User: The target is the conjugative transposon protein TcpC from Robinsoniella sp. RHS, and the binder is a nanobody.

Target: MEYALKADQPDASTMVTDETSSKEIYSFLETFFKFMATGTTEELRYYTKSEVESLKGIYEFIRLDNVAIYQEKEGYQVFTDVWMQDVSTKAEILMQTSVTLVREQDRYVVSEINYGNGGIK

Starting nanobody: EVQLVESGGGLVQTGDSLRLSCAASGSLFGLRMMAWFRQAPGKQRELVARVTSGGTTNYADFAKVRFTISRDTAKQTVYLQMSSLRPEDTAVYYCAVFIRYLPYWGQGTQVTVSS

This is the structural model for those sequences.
Amino acid sequence: MEYALKADQPDASTMVTDETSSKEIYSFLETFFKFMATGTTEELRYYTKSEVESLKGIYEFIRLDNVAIYQEKEGYQVFTDVWMQDVSTKAEILMQTSVTLVREQDRYVVSEINYGNGGIK
Amino acid sequence: EVQLVESGGGLVQTGDSLRLSCAASGSLFGLRMMAWFRQAPGKQRELVARVTSGGTTNYADFAKVRFTISRDTAKQTVYLQMSSLRPEDTAVYYCAVFIRYLPYWGQGTQVTVSS
Repeated sequence: MEYALKADQPDASTMVTDETSSKEIYSFLETFFKFMATGTTEELRYYTKSEVESLKGIYEFIRLDNVAIYQEKEGYQVFTDVWMQDVSTKAEILMQTSVTLVREQDRYVVSEINYGNGGIK
Repeated sequence: EVQLVESGGGLVQTGDSLRLSCAASGSLFGLRMMAWFRQAPGKQRELVARVTSGGTTNYADFAKVRFTISRDTAKQTVYLQMSSLRPEDTAVYYCAVFIRYLPYWGQGTQVTVSS
């Protein structure tokens, strides 16, 4: 039963473990989610092709956990747990996130972002 | 500093099962993604399976049916249960912990599967 529910995931052989690529992508995602939390929607548009709205300072970015980066033909797919803190209540919120990155010229751009809701059980 | 010690490897026959263990020292084990990799002679190290701090798993295609990764946070240990072993599973198996974006490796345990 359990392995029938092993979710569709990228082929594990494409996992990125080299320091340079991992550092660049990790740093980009930290910046992206920091701007998602406290930046404007207009500021986010430089980082994404998708329709992503800012959280407008309701949350602050805390950290990324469980970052797994997979190489694809035209970029990367990244799975990560994104931790945010509600500014008013100080409650910590986990967002299980899948991000598709493409490389445009000499920068990364988010082409797709999806949120899971299975981690809050 | 995190230290990883793999154990459970050995010489087995085709069709056998084997359980690898990786004991982690350090207070941060329960907060980190852990993984098993393997490296056969003359080949690159490849991911076998990973498990997040919350227990979510991901497997290489060759491992999806025959191998199971699990963790025991109380014992600071990650396991790889291997079933229906084949000669092509012969490799050094490495435990890894990911700290931010970098993997840190154990010294490895040899698994040899004879025909």

How does this design sit on the target?

Reply: Its CDR3 loop lies against a helical patch, with R100 on target Y26, Y101 on target S22, K23 and Y26, and L102 on target E19. Binder F37, L47, F98 and P103 cover the target loop carrying A12, M15 and T17, while CDR1 and CDR2 meet target N66, A68 and Y70. Numbering is sequential along each chain, with no antibody scheme. All structures and binding effects here are computed predictions, not measurements.

User: Binder F98 rests on target M15 and T17. Does F98->V strengthen the binder's hold?

Reply: No, predicted binding gets much weaker, and the mutant has no reliable placement. Valine is probably too short to reach the loop that the ring covers.

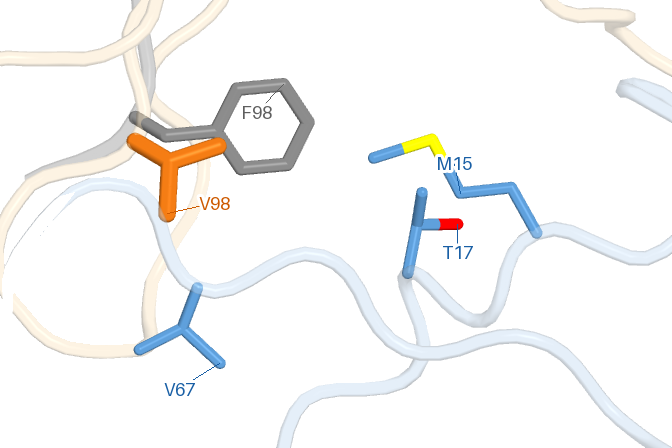
Binder F98->V beside target M15, T17 and V67, with the old side chain gray, the new one orange and target residues blue. In every panel, a dashed line is a polar contact in that particular model; the discussion ignores those that don't recur across predictions.

User: Binder M33 touches target N66 and A68, T52 touches N66, and S53 hydrogen-bonds to it. Would M33->H + T52->Q + S53->Q lose grip?

Reply: Yes, its modelled grip loosens greatly, leaving no clear binding mode. The replacements may crowd target N66, but their effects cannot be separated.

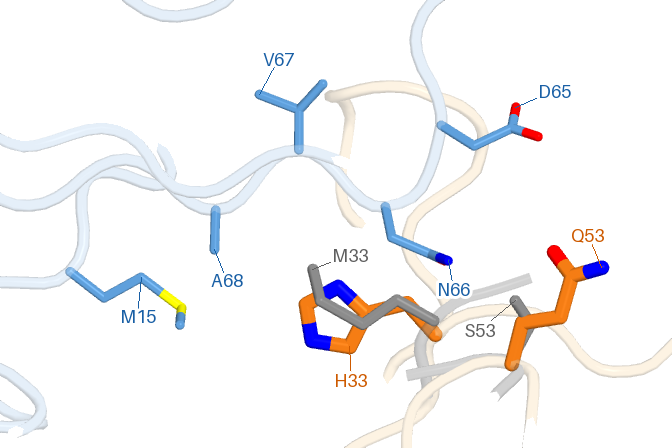
Binder M33->H + S53->Q near target N66, V67 and A68.

User: Binder Y101 lies across target S22, K23 and Y26. Would Y101->L disrupt binding?

Reply: Yes, severe disruption is predicted, and the docking becomes uncertain. Leucine is hydrophobic but lacks the flat face that probably suits this helical surface.

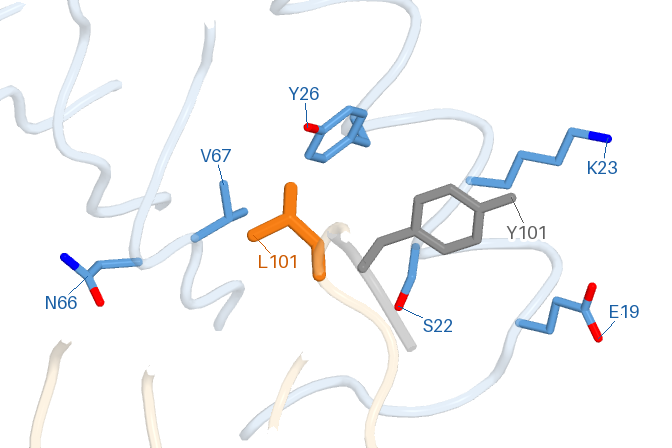
Binder Y101->L, laid onto the earlier design's pose, near target S22, K23 and Y26.

User: At that same helical contact, does Y101->Q strengthen binding?

Reply: No, computed binding is far weaker, with no dependable pose. A flexible amide can hydrogen-bond, but apparently cannot replace the ring's packing.

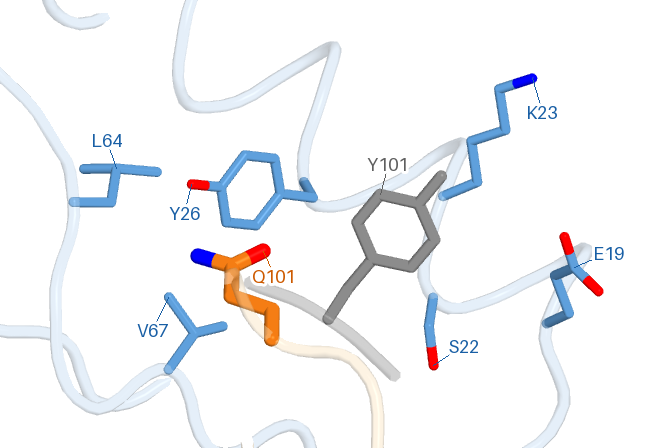
Binder Y101->Q, superposed on the earlier design's pose, near target S22, K23 and Y26.

User: Binder R100 leans on target Y26. Would the R100->K mutant lose grip?

Reply: No, its predicted grip tightens, and it becomes the running best. Lysine still lies against Y26 and keeps the positive charge. Its slimmer tip may fit more easily, though the unchanged contact does not explain the gain.

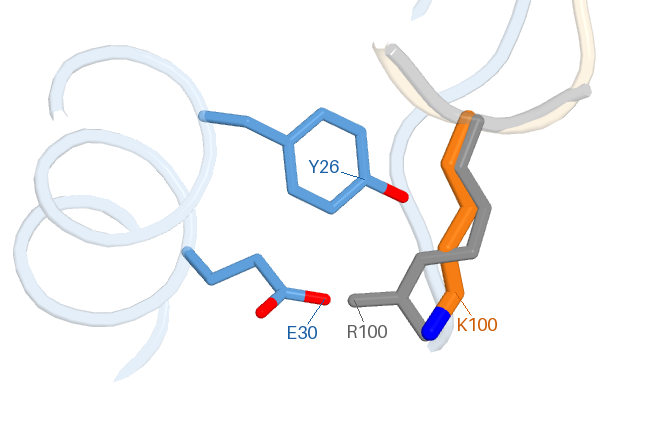
Binder R100->K with target Y26 and E30.

User: Binder M33 sits against target N66 and A68. Would M33->Y disrupt binding?

Reply: Yes, modelled binding is badly disrupted, and no convincing complex emerges. A rigid ring may be too bulky where methionine can bend to fit.

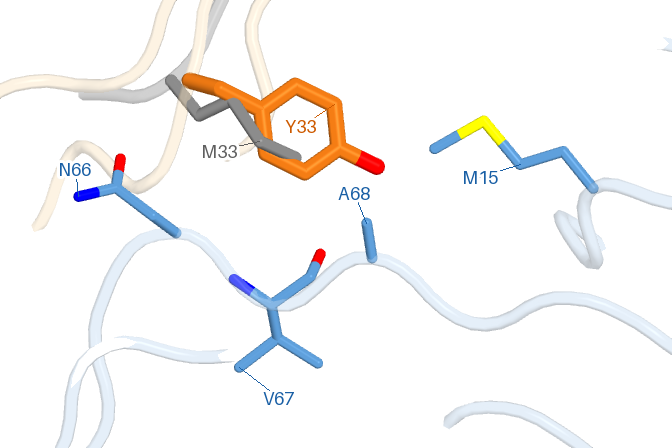
Binder M33->Y, laid onto the earlier design's pose, near target N66 and A68.

User: Binder Y59 touches target K6, F98 now touches target M15, and Y101 covers the helical patch. Does Y59->D + F98->L + Y101->T strengthen the hold?

Reply: No, expected binding drops sharply, and the binder's position is unresolved. Losing both CDR3 rings is a plausible cause, given the earlier single replacements there, but this mutant isolates none of its changes.

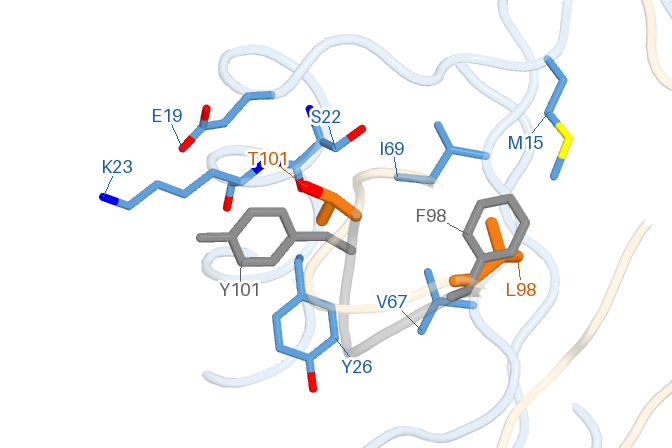
Binder F98->L + Y101->T, superposed on the earlier design's pose, near target M15, S22, K23 and Y26.

User: Binder K100 rests on target Y26. If K100->N were made, would it lose grip?

Reply: Yes, its computed grip loosens greatly, with no trustworthy pose. Asparagine is short and neutral, so the reach or charge that lysine and arginine share probably matters.

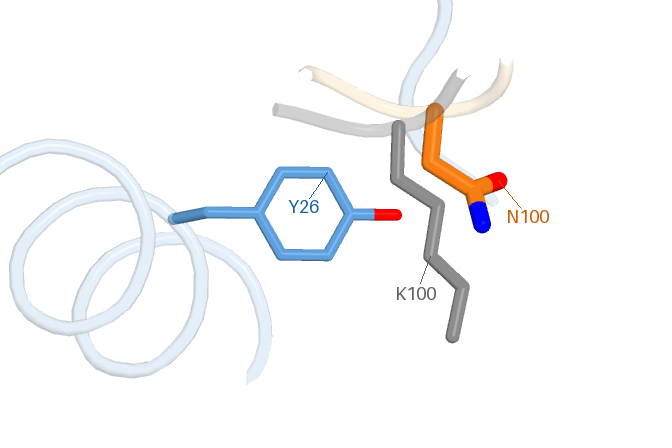
Binder K100->N beside target Y26.

User: Binder L102 contacts target E19. Would L102->N disrupt binding?

Reply: No, predicted binding looks about the same, and the running best keeps leucine. Asparagine only grazes E19, suggesting that close packing here contributes little.

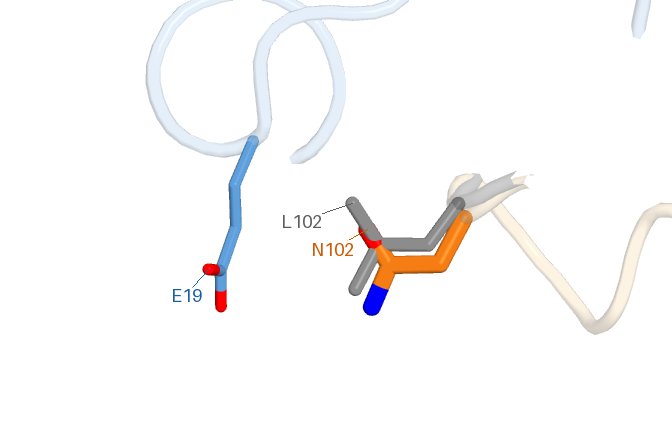
Binder L102->N beside target E19.

User: Binder Y59 lies against target K6. Does Y59->R strengthen binding?

Reply: Yes, it strengthens modelled binding and joins K100 in the running best. Arginine makes no lasting contact with the target, so direct contacts do not explain the improvement.

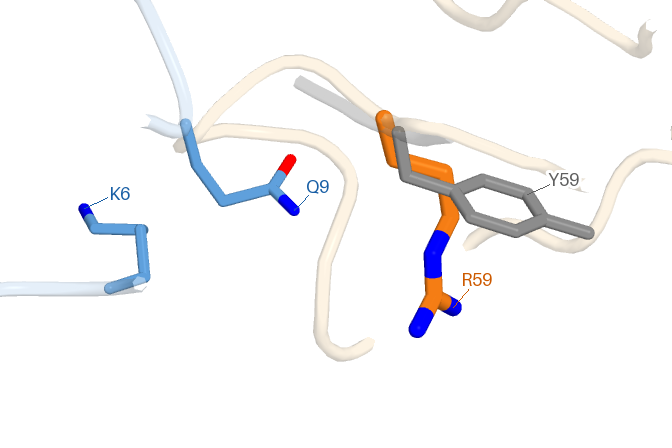
Binder Y59->R with target K6 and Q9.

User: Binder Y101 still covers target S22, K23 and Y26. Would Y101->W lose grip?

Reply: Yes, its expected grip is far looser. Tryptophan touches the same residues, so aromatic contact alone seems insufficient. Tyrosine's size, shape or hydroxyl may be what suits this site.

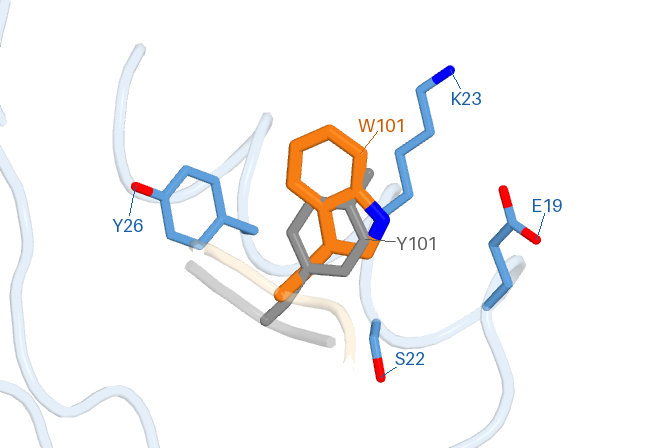
Binder Y101->W with target E19, S22, K23 and Y26.

User: Binder T52 touches target N66, R59 has no stable partner, and K100 touches target Y26. Would T52->N + R59->Y + K100->G disrupt binding?

Reply: Yes, predicted binding suffers heavily, and the mutant cannot be placed with confidence. It undoes the favorable replacement at 59 and removes the side chain at 100. Either could contribute, and the effect of T52->N alone is unknown.

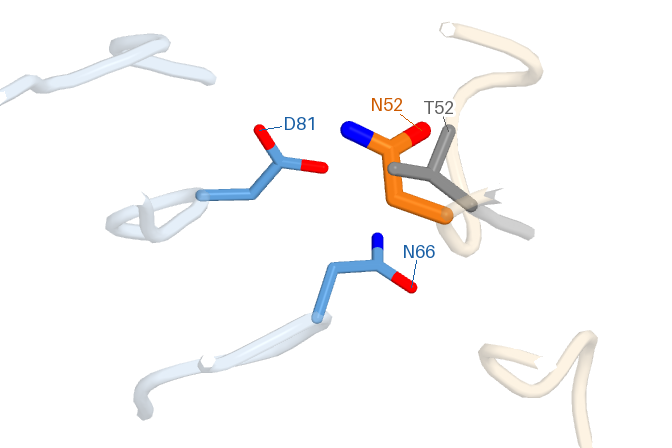
Binder T52->N, laid onto the earlier design's pose, near target N66 and D81.

User: Binder T56 just brushes target Q96. Does T56->S strengthen the hold?

Reply: No, computed binding gets weaker. Serine keeps no consistent target contact. Threonine's extra methyl may support that light touch or the shape of CDR2.

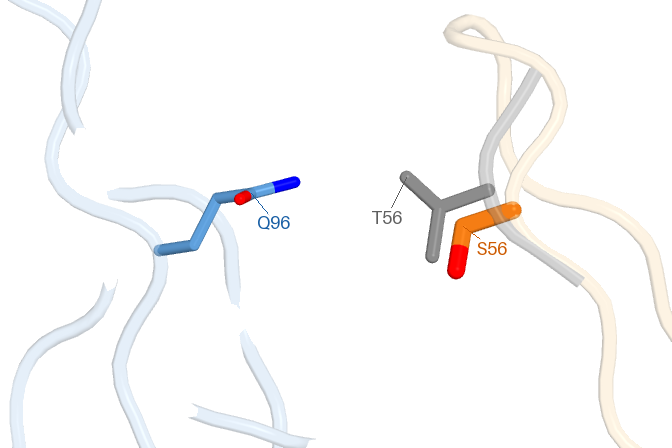
Binder T56->S beside target Q96.

User: With K100 and R59 in the binder, Y101 covers the same helical patch. Would Y101->L lose grip in this background?

Reply: Yes, its predicted grip again loosens greatly, with no settled pose. The gains elsewhere apparently cannot make up for the missing ring.

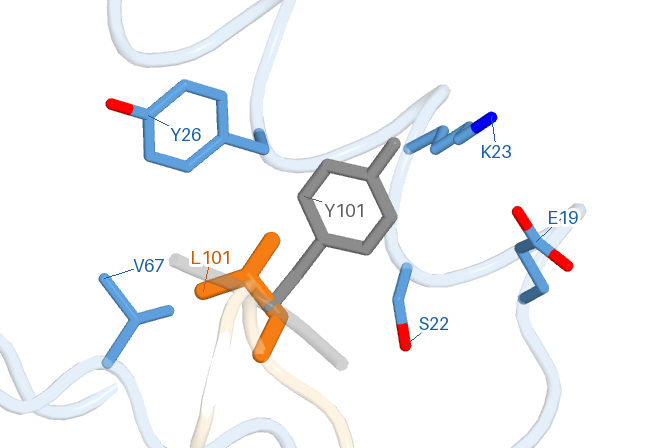
Binder Y101->L with target E19, S22, K23 and Y26.

User: Binder M33 still meets target N66 and A68. Would M33->L disrupt binding?

Reply: Yes, expected binding is heavily disrupted, and the binder's placement is in doubt. Leucine is similar in size and also hydrophobic, but it is branched. Together with the tyrosine result, this suggests that the site needs methionine's slender, flexible chain.

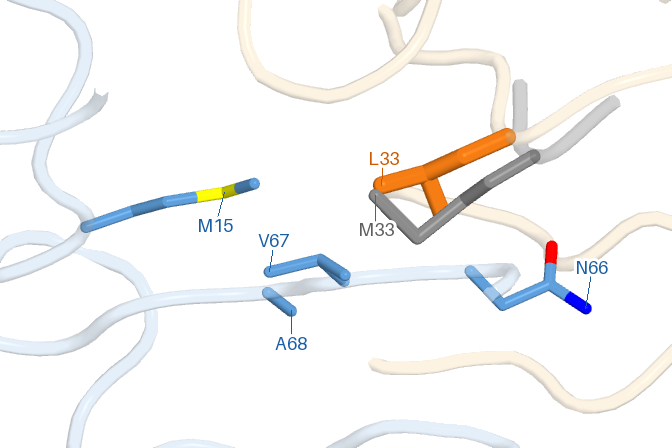
Binder M33->L with target M15, N66, V67 and A68.

User: Back at binder Y101, on target S22, K23 and Y26, does Y101->Q strengthen the hold now that K100 and R59 are present?

Reply: No, modelled binding is again far weaker, and the placement is unreliable. Polarity seems no better a substitute for tyrosine's shape than hydrophobicity.

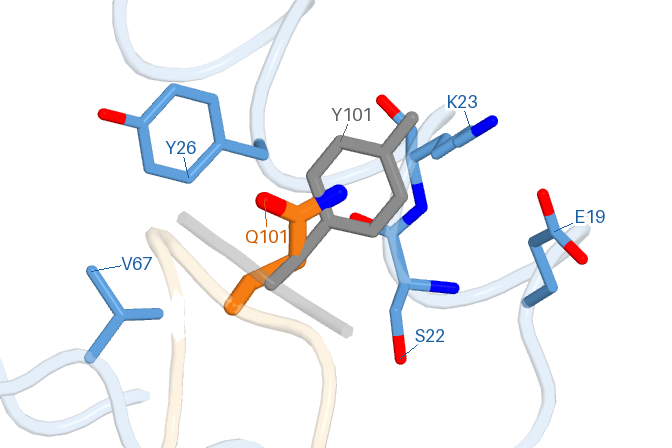
Binder Y101->Q with target E19, S22, K23 and Y26.

User: Binder R32 grazes target N66, T57 has no regular partner on the target, and N58 hydrogen-bonds to target Q9. Would R32->Y + T57->I + N58->D lose grip?

Reply: No, its computed grip tightens, and all three replacements enter the running best. Binder Y32 only skims target N66, while I57 and D58 make no persistent target contact, so the bond to Q9 is gone. These contacts do not explain the gain, and no single replacement can take the credit.

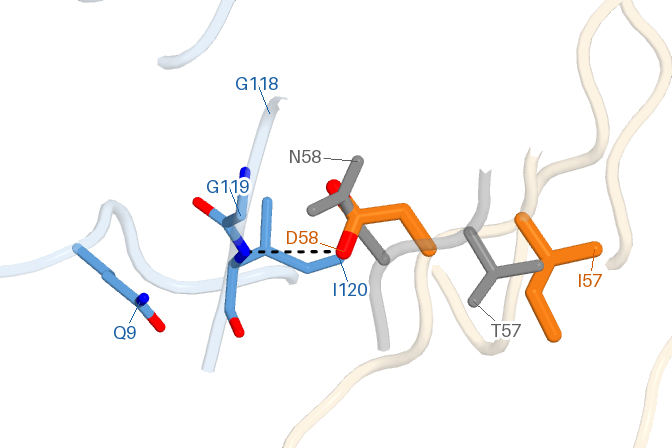
Binder T57->I + N58->D with target Q9, G118, G119 and I120.

User: Binder R50 now rests against target A68. Would R50->K disrupt binding?

Reply: Yes, predicted binding is severely disrupted. Lysine makes only faint contact with target A68 and Y70. The charge is unchanged, so arginine's longer reach or broad, flat tip probably matters against this strand.

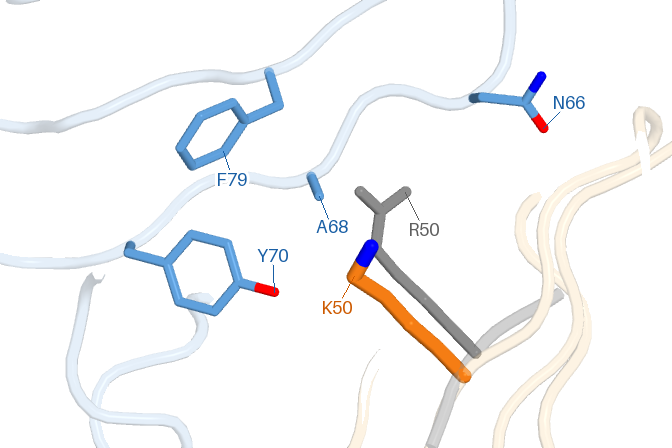
Binder R50->K with target N66, A68, Y70 and F79.

User: Which design comes out best overall?

Reply: It is the one carrying R32->Y + T57->I + N58->D + Y59->R + R100->K. Its predicted binding is far better than that of the starting nanobody, and its interface is modelled with confidence.

Final nanobody: EVQLVESGGGLVQTGDSLRLSCAASGSLFGLYMMAWFRQAPGKQRELVARVTSGGTIDRADFAKVRFTISRDTAKQTVYLQMSSLRPEDTAVYYCAVFIKYLPYWGQGTQVTVSS

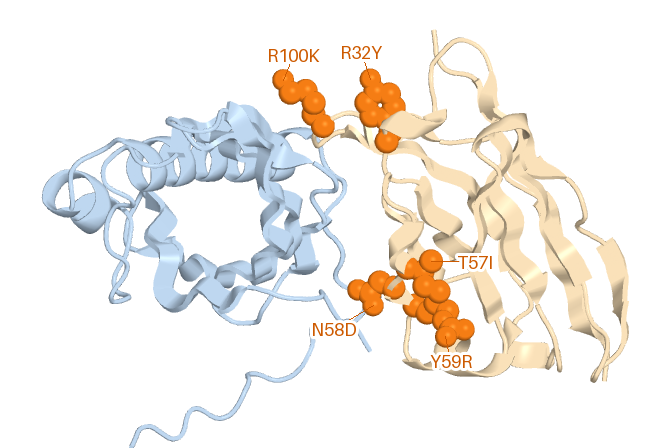
The whole final complex, with the target pale blue, the binder pale orange and the side chains that differ from the start as orange spheres.

User: What does this target want from a binder?

Reply: In CDR3, the predictions favor phenylalanine at 98 over target M15, tyrosine at 101 across target S22, K23 and Y26, and a long, positive side chain at 100 against target Y26, preferably lysine. Around target N66 and A68, they favor flexible methionine at binder 33 and arginine at 50. Binder T52 and S53 also hold target N66, and framework F37, E46, L47 and W105 cover the target loop from A12 to T17, though no mutant isolates their contributions.

At the edge of the interface, the predictions favor arginine over tyrosine at binder 59, threonine over serine at 56, and Y32, I57 and D58 as a group, while 102 tolerates asparagine. They argue against shrinking 98 or 100, exchanging Y101 even for a larger aromatic, and assuming that conservative replacements such as M33->L or R50->K are harmless.